# Shaping a minibinder against a DUF4160 domain protein

The starting design was a 92-residue helical minibinder modelled against a DUF4160 domain-containing protein from Lachnospiraceae.

Target sequence: MPVPQFNCFFGLRIFYWSKEGRPLEPIHFHVAKRPREHSTKVWILEDRSLKVEYISDDIDKKTLSRVLVMMEQYVNEYISEWEDFFGERATYIKDH

Starting binder: DLESIIRARISSLPKDSSDHFAFVELLSYIREIKEEGRASREDKELLKETAESIFNFFVRRRRRRGRSEETKEEIRAARIVLKLVLSFIESL

The two are predicted to dock like this:
């Protein structure tokens, strides 16, 4: 099954899996040079900040840091993409 | 020089736009790539992909505002920035 790839910053793909379990997980995106299982996972919080759930061992952390800054600039576009695809309002993790 | 021209054009984009910040971040990254001596064909392609992503977000955000002459002018200005950035990357 092809995974939706939303965009690319600095050589890293920012994407989400088109098949999510039910209930739908809180909004998150993965970051990887090549999309795969256990790619770096990033939550979008209700206050529009980002929280990294885990970082895969094959990603350059300096490049990831730059990507996160860019994602923060476009957070509303990522939320819109998620909601448009899944057809429901995003939910957010309650952890801060 | 070309970088100075690009920075001036970025400053002319809508001032409350996060895209202004995003293009500046890209120029910072290009400078790092150049200083590290990483101007390979692959590096240039990755930089171009990033520039295109920023432009695409710019367009997407403006199109949500509707189709006005002001929106078309903003997109045209950003496209000039994109073209200059792509030329800058190619010249590395």
């Amino acid at each position: 099954m092809p995974v939706p790839q939303f965009n690319c910053f600095f050589g890293l793909r920012i994407f989400y899996w088109s098949k999510e379990g039910r209930p739908l997980e809180p909004i998150h995106f993965h970051v990887a040079k090549r999309p795969r299982e256990h790619s770096t996972k990033v939550w979008i919080l209700e206050d529009r900040s980002l929280k990294v759930e885990y970082i895969s061992d094959d990603i350059d952390k300096k490049t990831l840091s730059r990507v996160l800054v860019m994602m923060e600039q476009y957070v509303n576009e990522y939320i819109s993409e998620w909601e448009d695809f899944f057809g429901e309002r995003a939910t957010y993790i309650k952890d801060h | 020089d070309l970088e100075s021209i690009i920075r001036a054009r970025i400053s002319s984009l809508p001032k409350d736009s996060s895209d202004h910040f995003a293009f500046v971040e890209l120029l910072s990254y290009i400078r790092e790539i150049k200083e590290e001596g990483r101007a390979s064909r692959e590096d240039k392609e990755l930089l171009k992909e990033t520039a295109e992503s920023i432009f695409n977000f710019f367009v997407r955000r403006r199109r949500r505002r509707g189709r006005s002459e002001e929106t078309k002018e903003e997109i045209r200005a950003a496209r000039i920035v994109l073209k200059l950035v792509l030329s800058f990357i190619e010249s590395l």

The binder's helix 2 lay along the target helix bearing R66, V69, M70, Q73 and Y74. Its helix 3 ran past target residues F6 to G11 and reached the acidic E77 and E81. All structures and effects described here were computed, and none was measured by experiment. Each round made substitutions in the binder and compared the variant with the parent, the best design up to that point.

## Round 1: S18L + E25F + F57I + R64K

In helix 2, binder S18 grazed target Q73 and Y74, and binder E25 grazed target R66 and M70. In helix 3, F57 sat among the target's F6, N7, F9, Y74, E77 and Y78, while R64 hydrogen-bonded to target S80.

Together, the substitutions lowered predicted affinity. F25 spread across target F10, R66, V69 and M70, but I57 no longer reached E77 or Y78, and K64 lost the hydrogen bond. The losses along helix 3 may have outweighed the added packing.

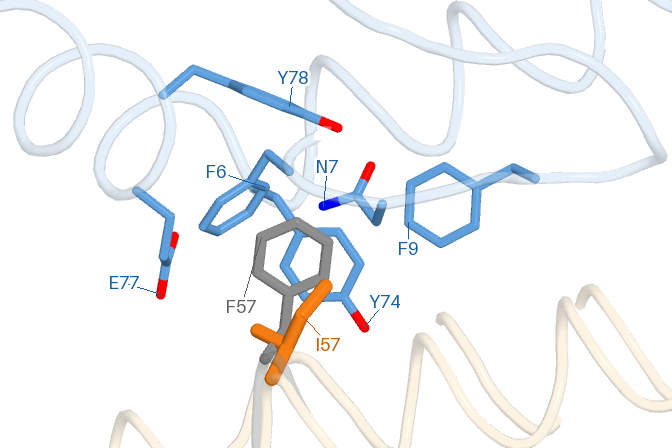
F57I near target F6, F9, Y74 and Y78, with the old side chain gray, the new one orange and target residues blue. Throughout, dashed lines are the polar contacts of just the one model drawn; the text goes by what most predictions agree on, which may be fewer bonds.

## Round 2: F21L + A22V + E32V + E36D

All of these lay in helix 2. F21 rested on target V69 and Q73, A22 on target M70 and Y74, and E32 formed a salt bridge with target R66. E36 had no steady partner.

The model left affinity far lower than before. L21 kept only Q73, V22 added Q73, and V32 and D36 made no lasting contact. The lost salt bridge and a branched residue at 22 were both plausible causes.

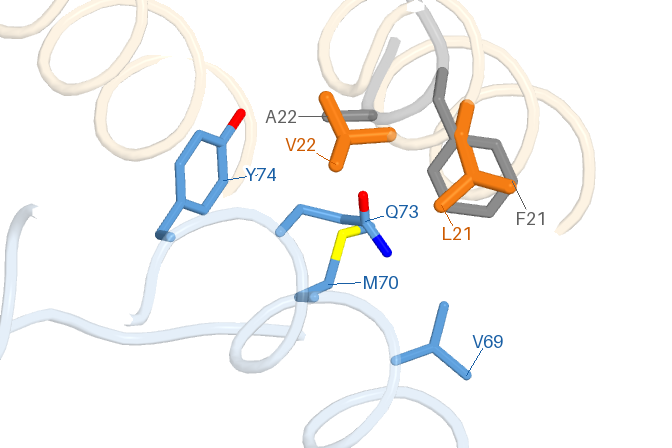
A22V and F21L beside target V69, M70, Q73 and Y74.

## Round 3: E25P

Binder E25, midway along helix 2, only brushed target R66 and M70.

Against the parent, proline was predicted to be far worse, and no reliable binding arrangement emerged. Proline lacks the backbone NH needed for helical hydrogen bonding, so it probably distorted the helix.

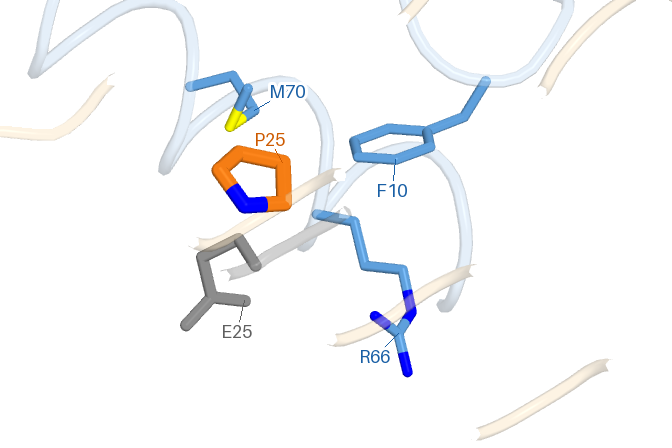
E25P laid onto the parent's pose, with target F10, R66 and M70.

## Round 4: E25D

This substitution kept the charge near target R66 and M70 but shortened the side chain by one carbon.

The variant's predicted binding fell far short of the parent's, again without a dependable pose. Aspartate favors helices less than glutamate and holds its charge closer to the backbone, either of which could explain the result.

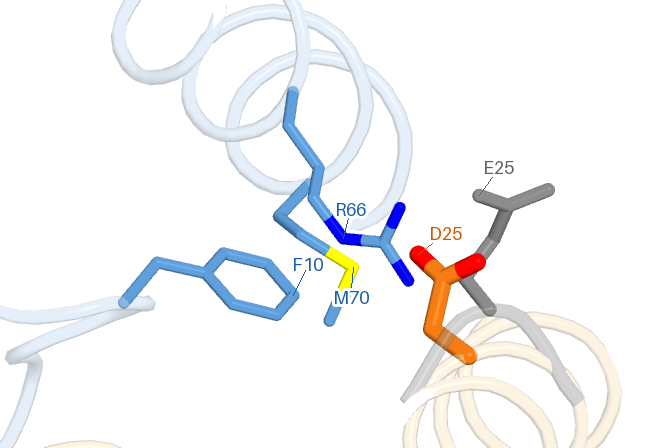
E25D with target F10, R66 and M70.

## Round 5: A22L

The small methyl group of binder A22 fitted against target M70 and Y74.

Computed affinity went down. L22 also touched target Q73, but binder F57 lost target F9 and Y78, and binder S53 moved its hydrogen bond from the target's C8 backbone to N7. The extra bulk seemed to shift the binder's seating.

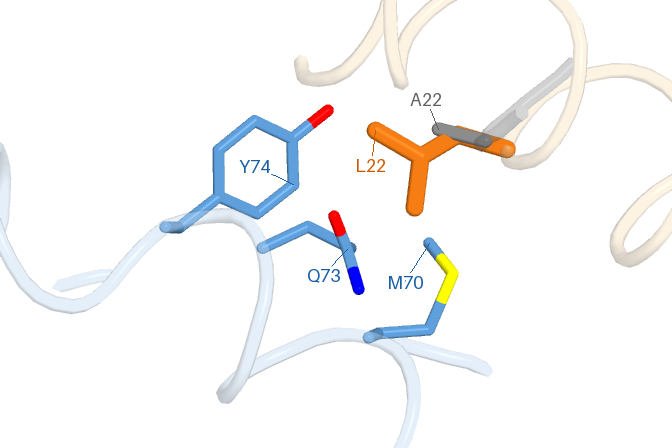
A22L with target M70, Q73 and Y74.

## Round 6: E36Q + F57Y + R61H

Binder E36 lay off the interface, and F57 filled the target's aromatic patch. R61, a turn further along helix 3, lay against target Y74, hydrogen-bonded to the Q73 backbone and paired with E77.

This combination lowered predicted affinity. Q36 stayed clear of the target, Y57 lost N7, F9 and Y78, and H61 merely touched E77. Histidine, shorter and mostly uncharged, probably could not replace arginine, though the tyrosine may also have contributed.

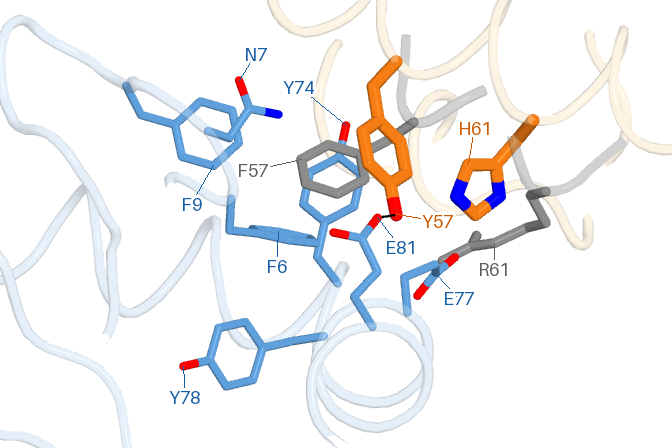
F57Y and R61H with target F6, F9, Y74, E77 and E81.

## Round 7: E32R + F57V + R60K + R61L

Binder E32, R60 and R61 formed salt bridges with target R66, E81 and E77, respectively. R60 also touched target F6, at the edge of the patch occupied by F57.

The model suggested weaker binding than before. K60 kept its bridge, but R32 placed positive charge beside R66, L61 could make no polar bonds, and V57 reached only Y74. Repulsion and lost contacts probably both mattered.

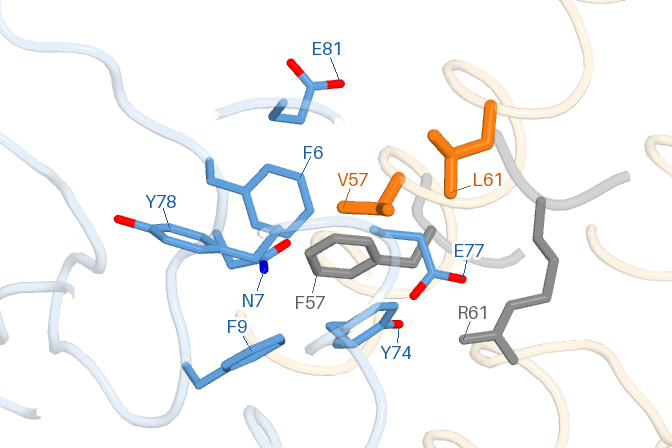
F57V and R61L with target F6, F9, Y74, E77 and E81.

## Round 8: E25Q

Glutamine removed the charge of binder E25, at the fringe of target R66 and M70, while preserving its length.

The prediction was about equivalent to the parent's, and E25 was retained. Q25 settled against target M70, and binder R64 gained a salt bridge with target E77. Alongside E25D, this suggested that length or helical preference mattered more here than charge.

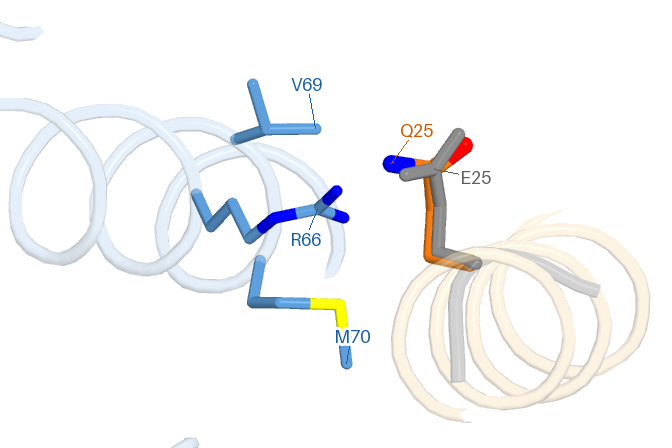
E25Q with target R66, V69 and M70.

## Round 9: D19E + E25K + I54V + R60Y

In helix 2, D19 skimmed target Y74 and E25 lay near target R66 and M70. In helix 3, I54 pressed on target M70, while R60 touched target F6 and paired with E81.

In the model, the variant greatly underperformed the parent and found no convincing pose. Lysine near R66 and tyrosine in place of a salt-bridging arginine may both have spoiled the charge match, but neither was tested alone.

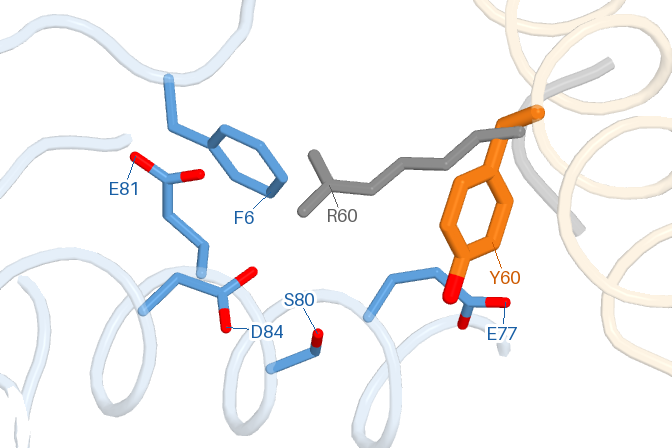
R60Y laid onto the parent's pose, with target F6, E77, S80, E81 and D84.

## Round 10: F21I

The ring of binder F21, in helix 2, lay across target V69 and Q73.

Predicted affinity rose, and this variant became the parent. I21 touched only Q73, but binder E25 now rested against target M70 and binder S28 hydrogen-bonded to target R66. Removing the ring may have let the helix sit closer. Leucine here had accompanied a large decline in round 2, but the other substitutions obscured its own effect.

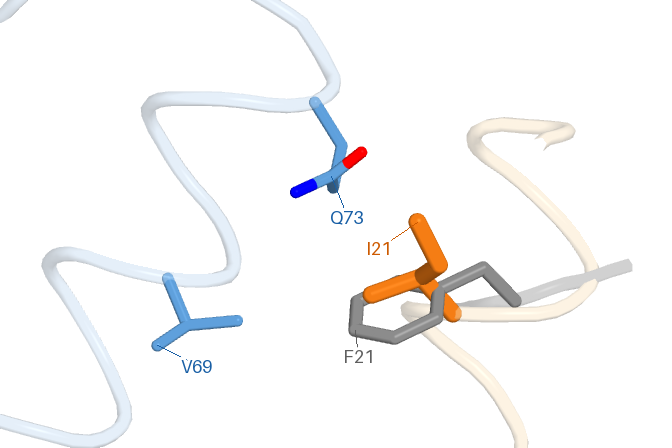
F21I with target V69 and Q73.

## Round 11: A22H

This substitution put a polar ring where the binder's alanine met target M70 and Y74.

Predicted affinity dropped sharply, and the model could not place the binder with confidence. As with leucine, the likely problem was too much bulk where the helices approached closely.

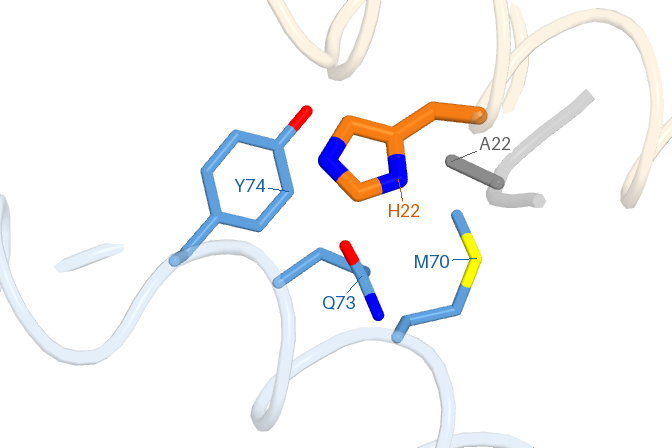
A22H with target M70, Q73 and Y74.

## Round 12: F57E

Binder F57 was surrounded by the target's F6, F9, Y74 and Y78 rings, along with N7 and E77.

The model suggested much lower affinity and gave no trustworthy pose. A carboxylate would probably be costly to bury among aromatic rings, especially beside the negative E77.

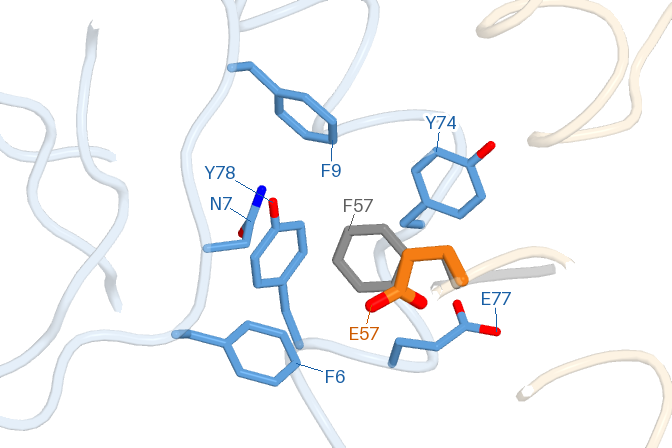
F57E laid onto the parent's pose, with target F6, F9, Y74, E77 and Y78.

## Round 13: L46I + I54M + F57L

These substitutions exchanged hydrophobic residues along helix 3. L46 lay on target F10 and G11, I54 on target M70, and F57 in the aromatic patch.

The variant was predicted to be better than the parent, and all three substitutions were carried forward. I46 and M54 kept their predecessors' partners, while L57 held target F6, F9, Y74 and E77 but gave up N7 and Y78. Elsewhere, binder E25 and R64 gained packing against target R66 and S80, respectively, and binder D19 lost a hydrogen bond to target Y74. The overall fit may have improved, but no single substitution could be credited.

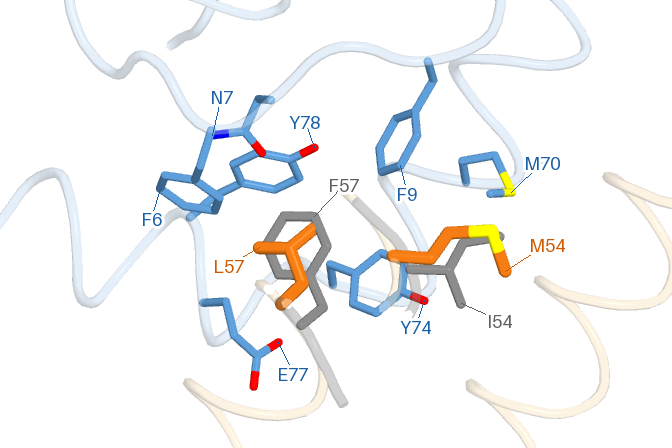
F57L and I54M with target F6, F9, M70, Y74 and Y78.

## Round 14: Y29F + L57G + R64H

Binder Y29, in helix 2, lay against target F10 and R66. L57 occupied the aromatic patch, and R64 leaned on target S80.

Modelled binding fell far below the parent's. F29 kept its partners, but G57 only grazed E77, H64 lost steady contact, and binder R60 lost its bridge to target E81. Glycine probably emptied the patch and loosened helix 3, although its effect was not isolated.

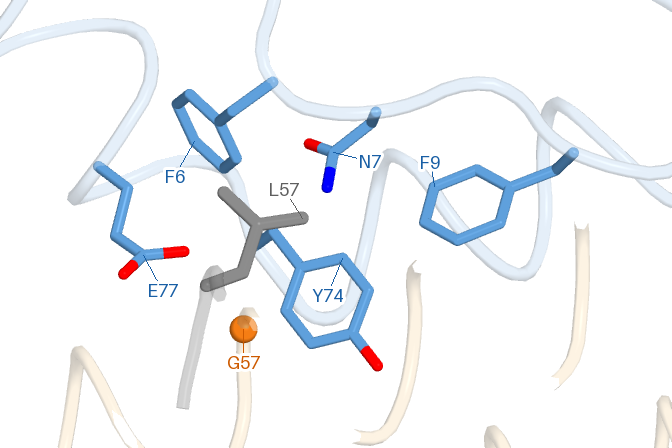
L57G with target F6, N7, F9, Y74 and E77.

## Round 15: I21S + L26W + Y29R + R60Q

Binder I21 touched target Q73, L26 skimmed target F10, and Y29 covered target F10 and R66. By now, R60 lay against target F6 and E77, hydrogen-bonded to S80, and bridged both E81 and D84.

Computed affinity declined. The new helix 2 residues kept the same partners, though R29 brought positive charge toward R66. Q60 retained only E77, including a hydrogen bond to its backbone, so the lost salt bridges were a likely contributor.

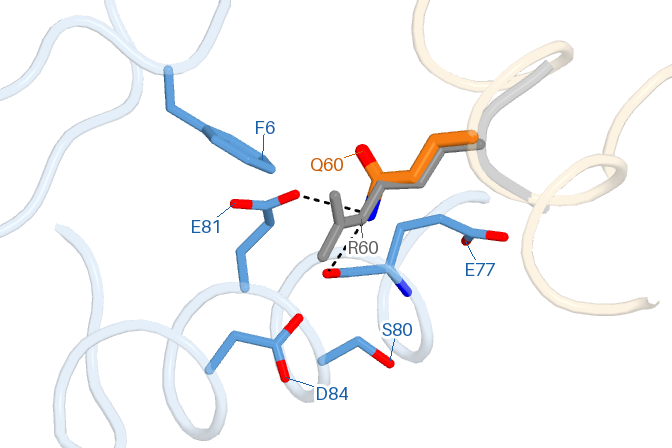
R60Q with target F6, E77, S80, E81 and D84.

## Round 16: S18P + E52D + V85M + S91E

Binder S18, at the beginning of helix 2, rested on target Q73. E52 in helix 3 and V85 and S91 in helix 4 had no steady target partners.

The set raised predicted affinity and became the parent. P18 kept Q73, and the other new residues stayed off the interface. Binder A22 gained target Q73, binder R61 gained target Y74, and binder E42 formed a salt bridge with target K33. Proline is well tolerated in a helix's first turn and may have steadied it, but the contacts did not reveal which substitution helped.

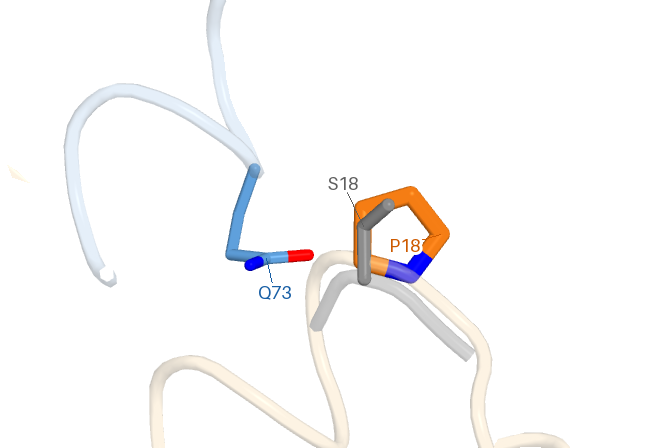
S18P beside target Q73.

## Round 17: A22P

A turn further into helix 2, binder A22 nestled against target M70, Q73 and Y74.

The model left affinity much lower than before. P22 kept those partners, but binder P18 lost target Q73, and binder E25 lost its packing on target R66 and V69. The ring probably crowded this tight spot and disturbed the helix.

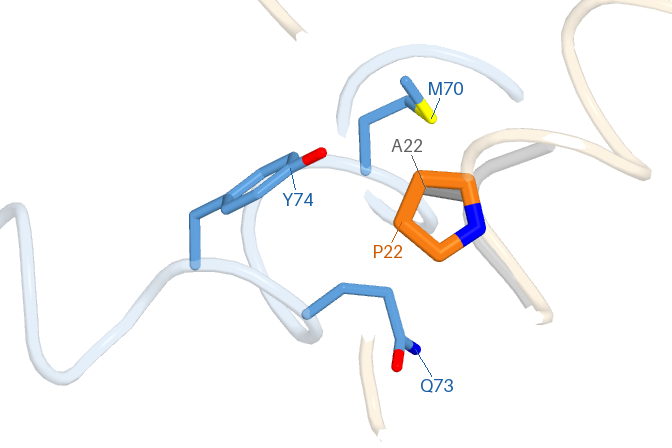
A22P with target M70, Q73 and Y74.

## The final design

The best design came from round 16 and carried S18P + F21I + L46I + E52D + I54M + F57L + V85M + S91E. It was predicted to bind far better than the start, with a confidently modelled interface.

Final binder: DLESIIRARISSLPKDSPDHIAFVELLSYIREIKEEGRASREDKEILKETADSMFNLFVRRRRRRGRSEETKEEIRAARIVLKLMLSFIEEL

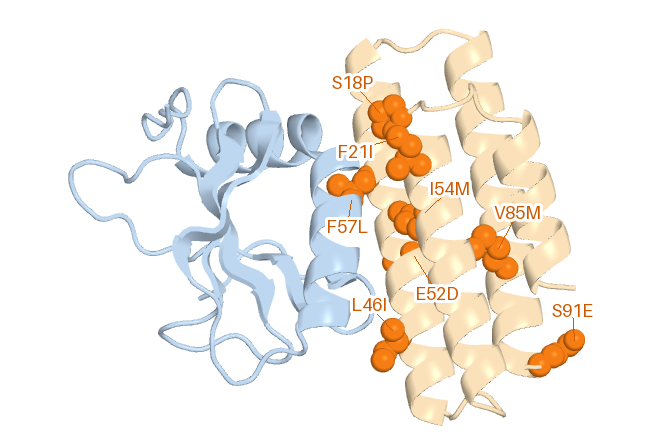
The final complex, with the target pale blue, the binder pale orange and side chains that differ from the start as orange spheres.

## What this target wants from a binder

The predictions favored a hydrophobic center. Binder position 57 needed a sizeable nonpolar side chain, leucine or phenylalanine, against target F9 and Y74. Beside it, M54 covered target M70, while I46, T50 and Y29 surrounded target F10. Binder T50 and S53 added hydrogen bonds to the target's backbone.

Along helix 2, the model preferred isoleucine to phenylalanine at 21, alanine to everything else tried at 22, and glutamate or glutamine at 25. At the edges it favored complementary charges: binder E25 and E32 toward target R66, E42 toward target K33, and R60 and R61 toward the target's E77, E81 and D84.

The predictions argued against bulk at 22, aspartate at 25, proline at either position, and negative charge at 57. Less certainly, since these appeared only in combinations, they also disfavored very small residues at 57, positive charge near target R66, and loss of the arginines at 60 and 61.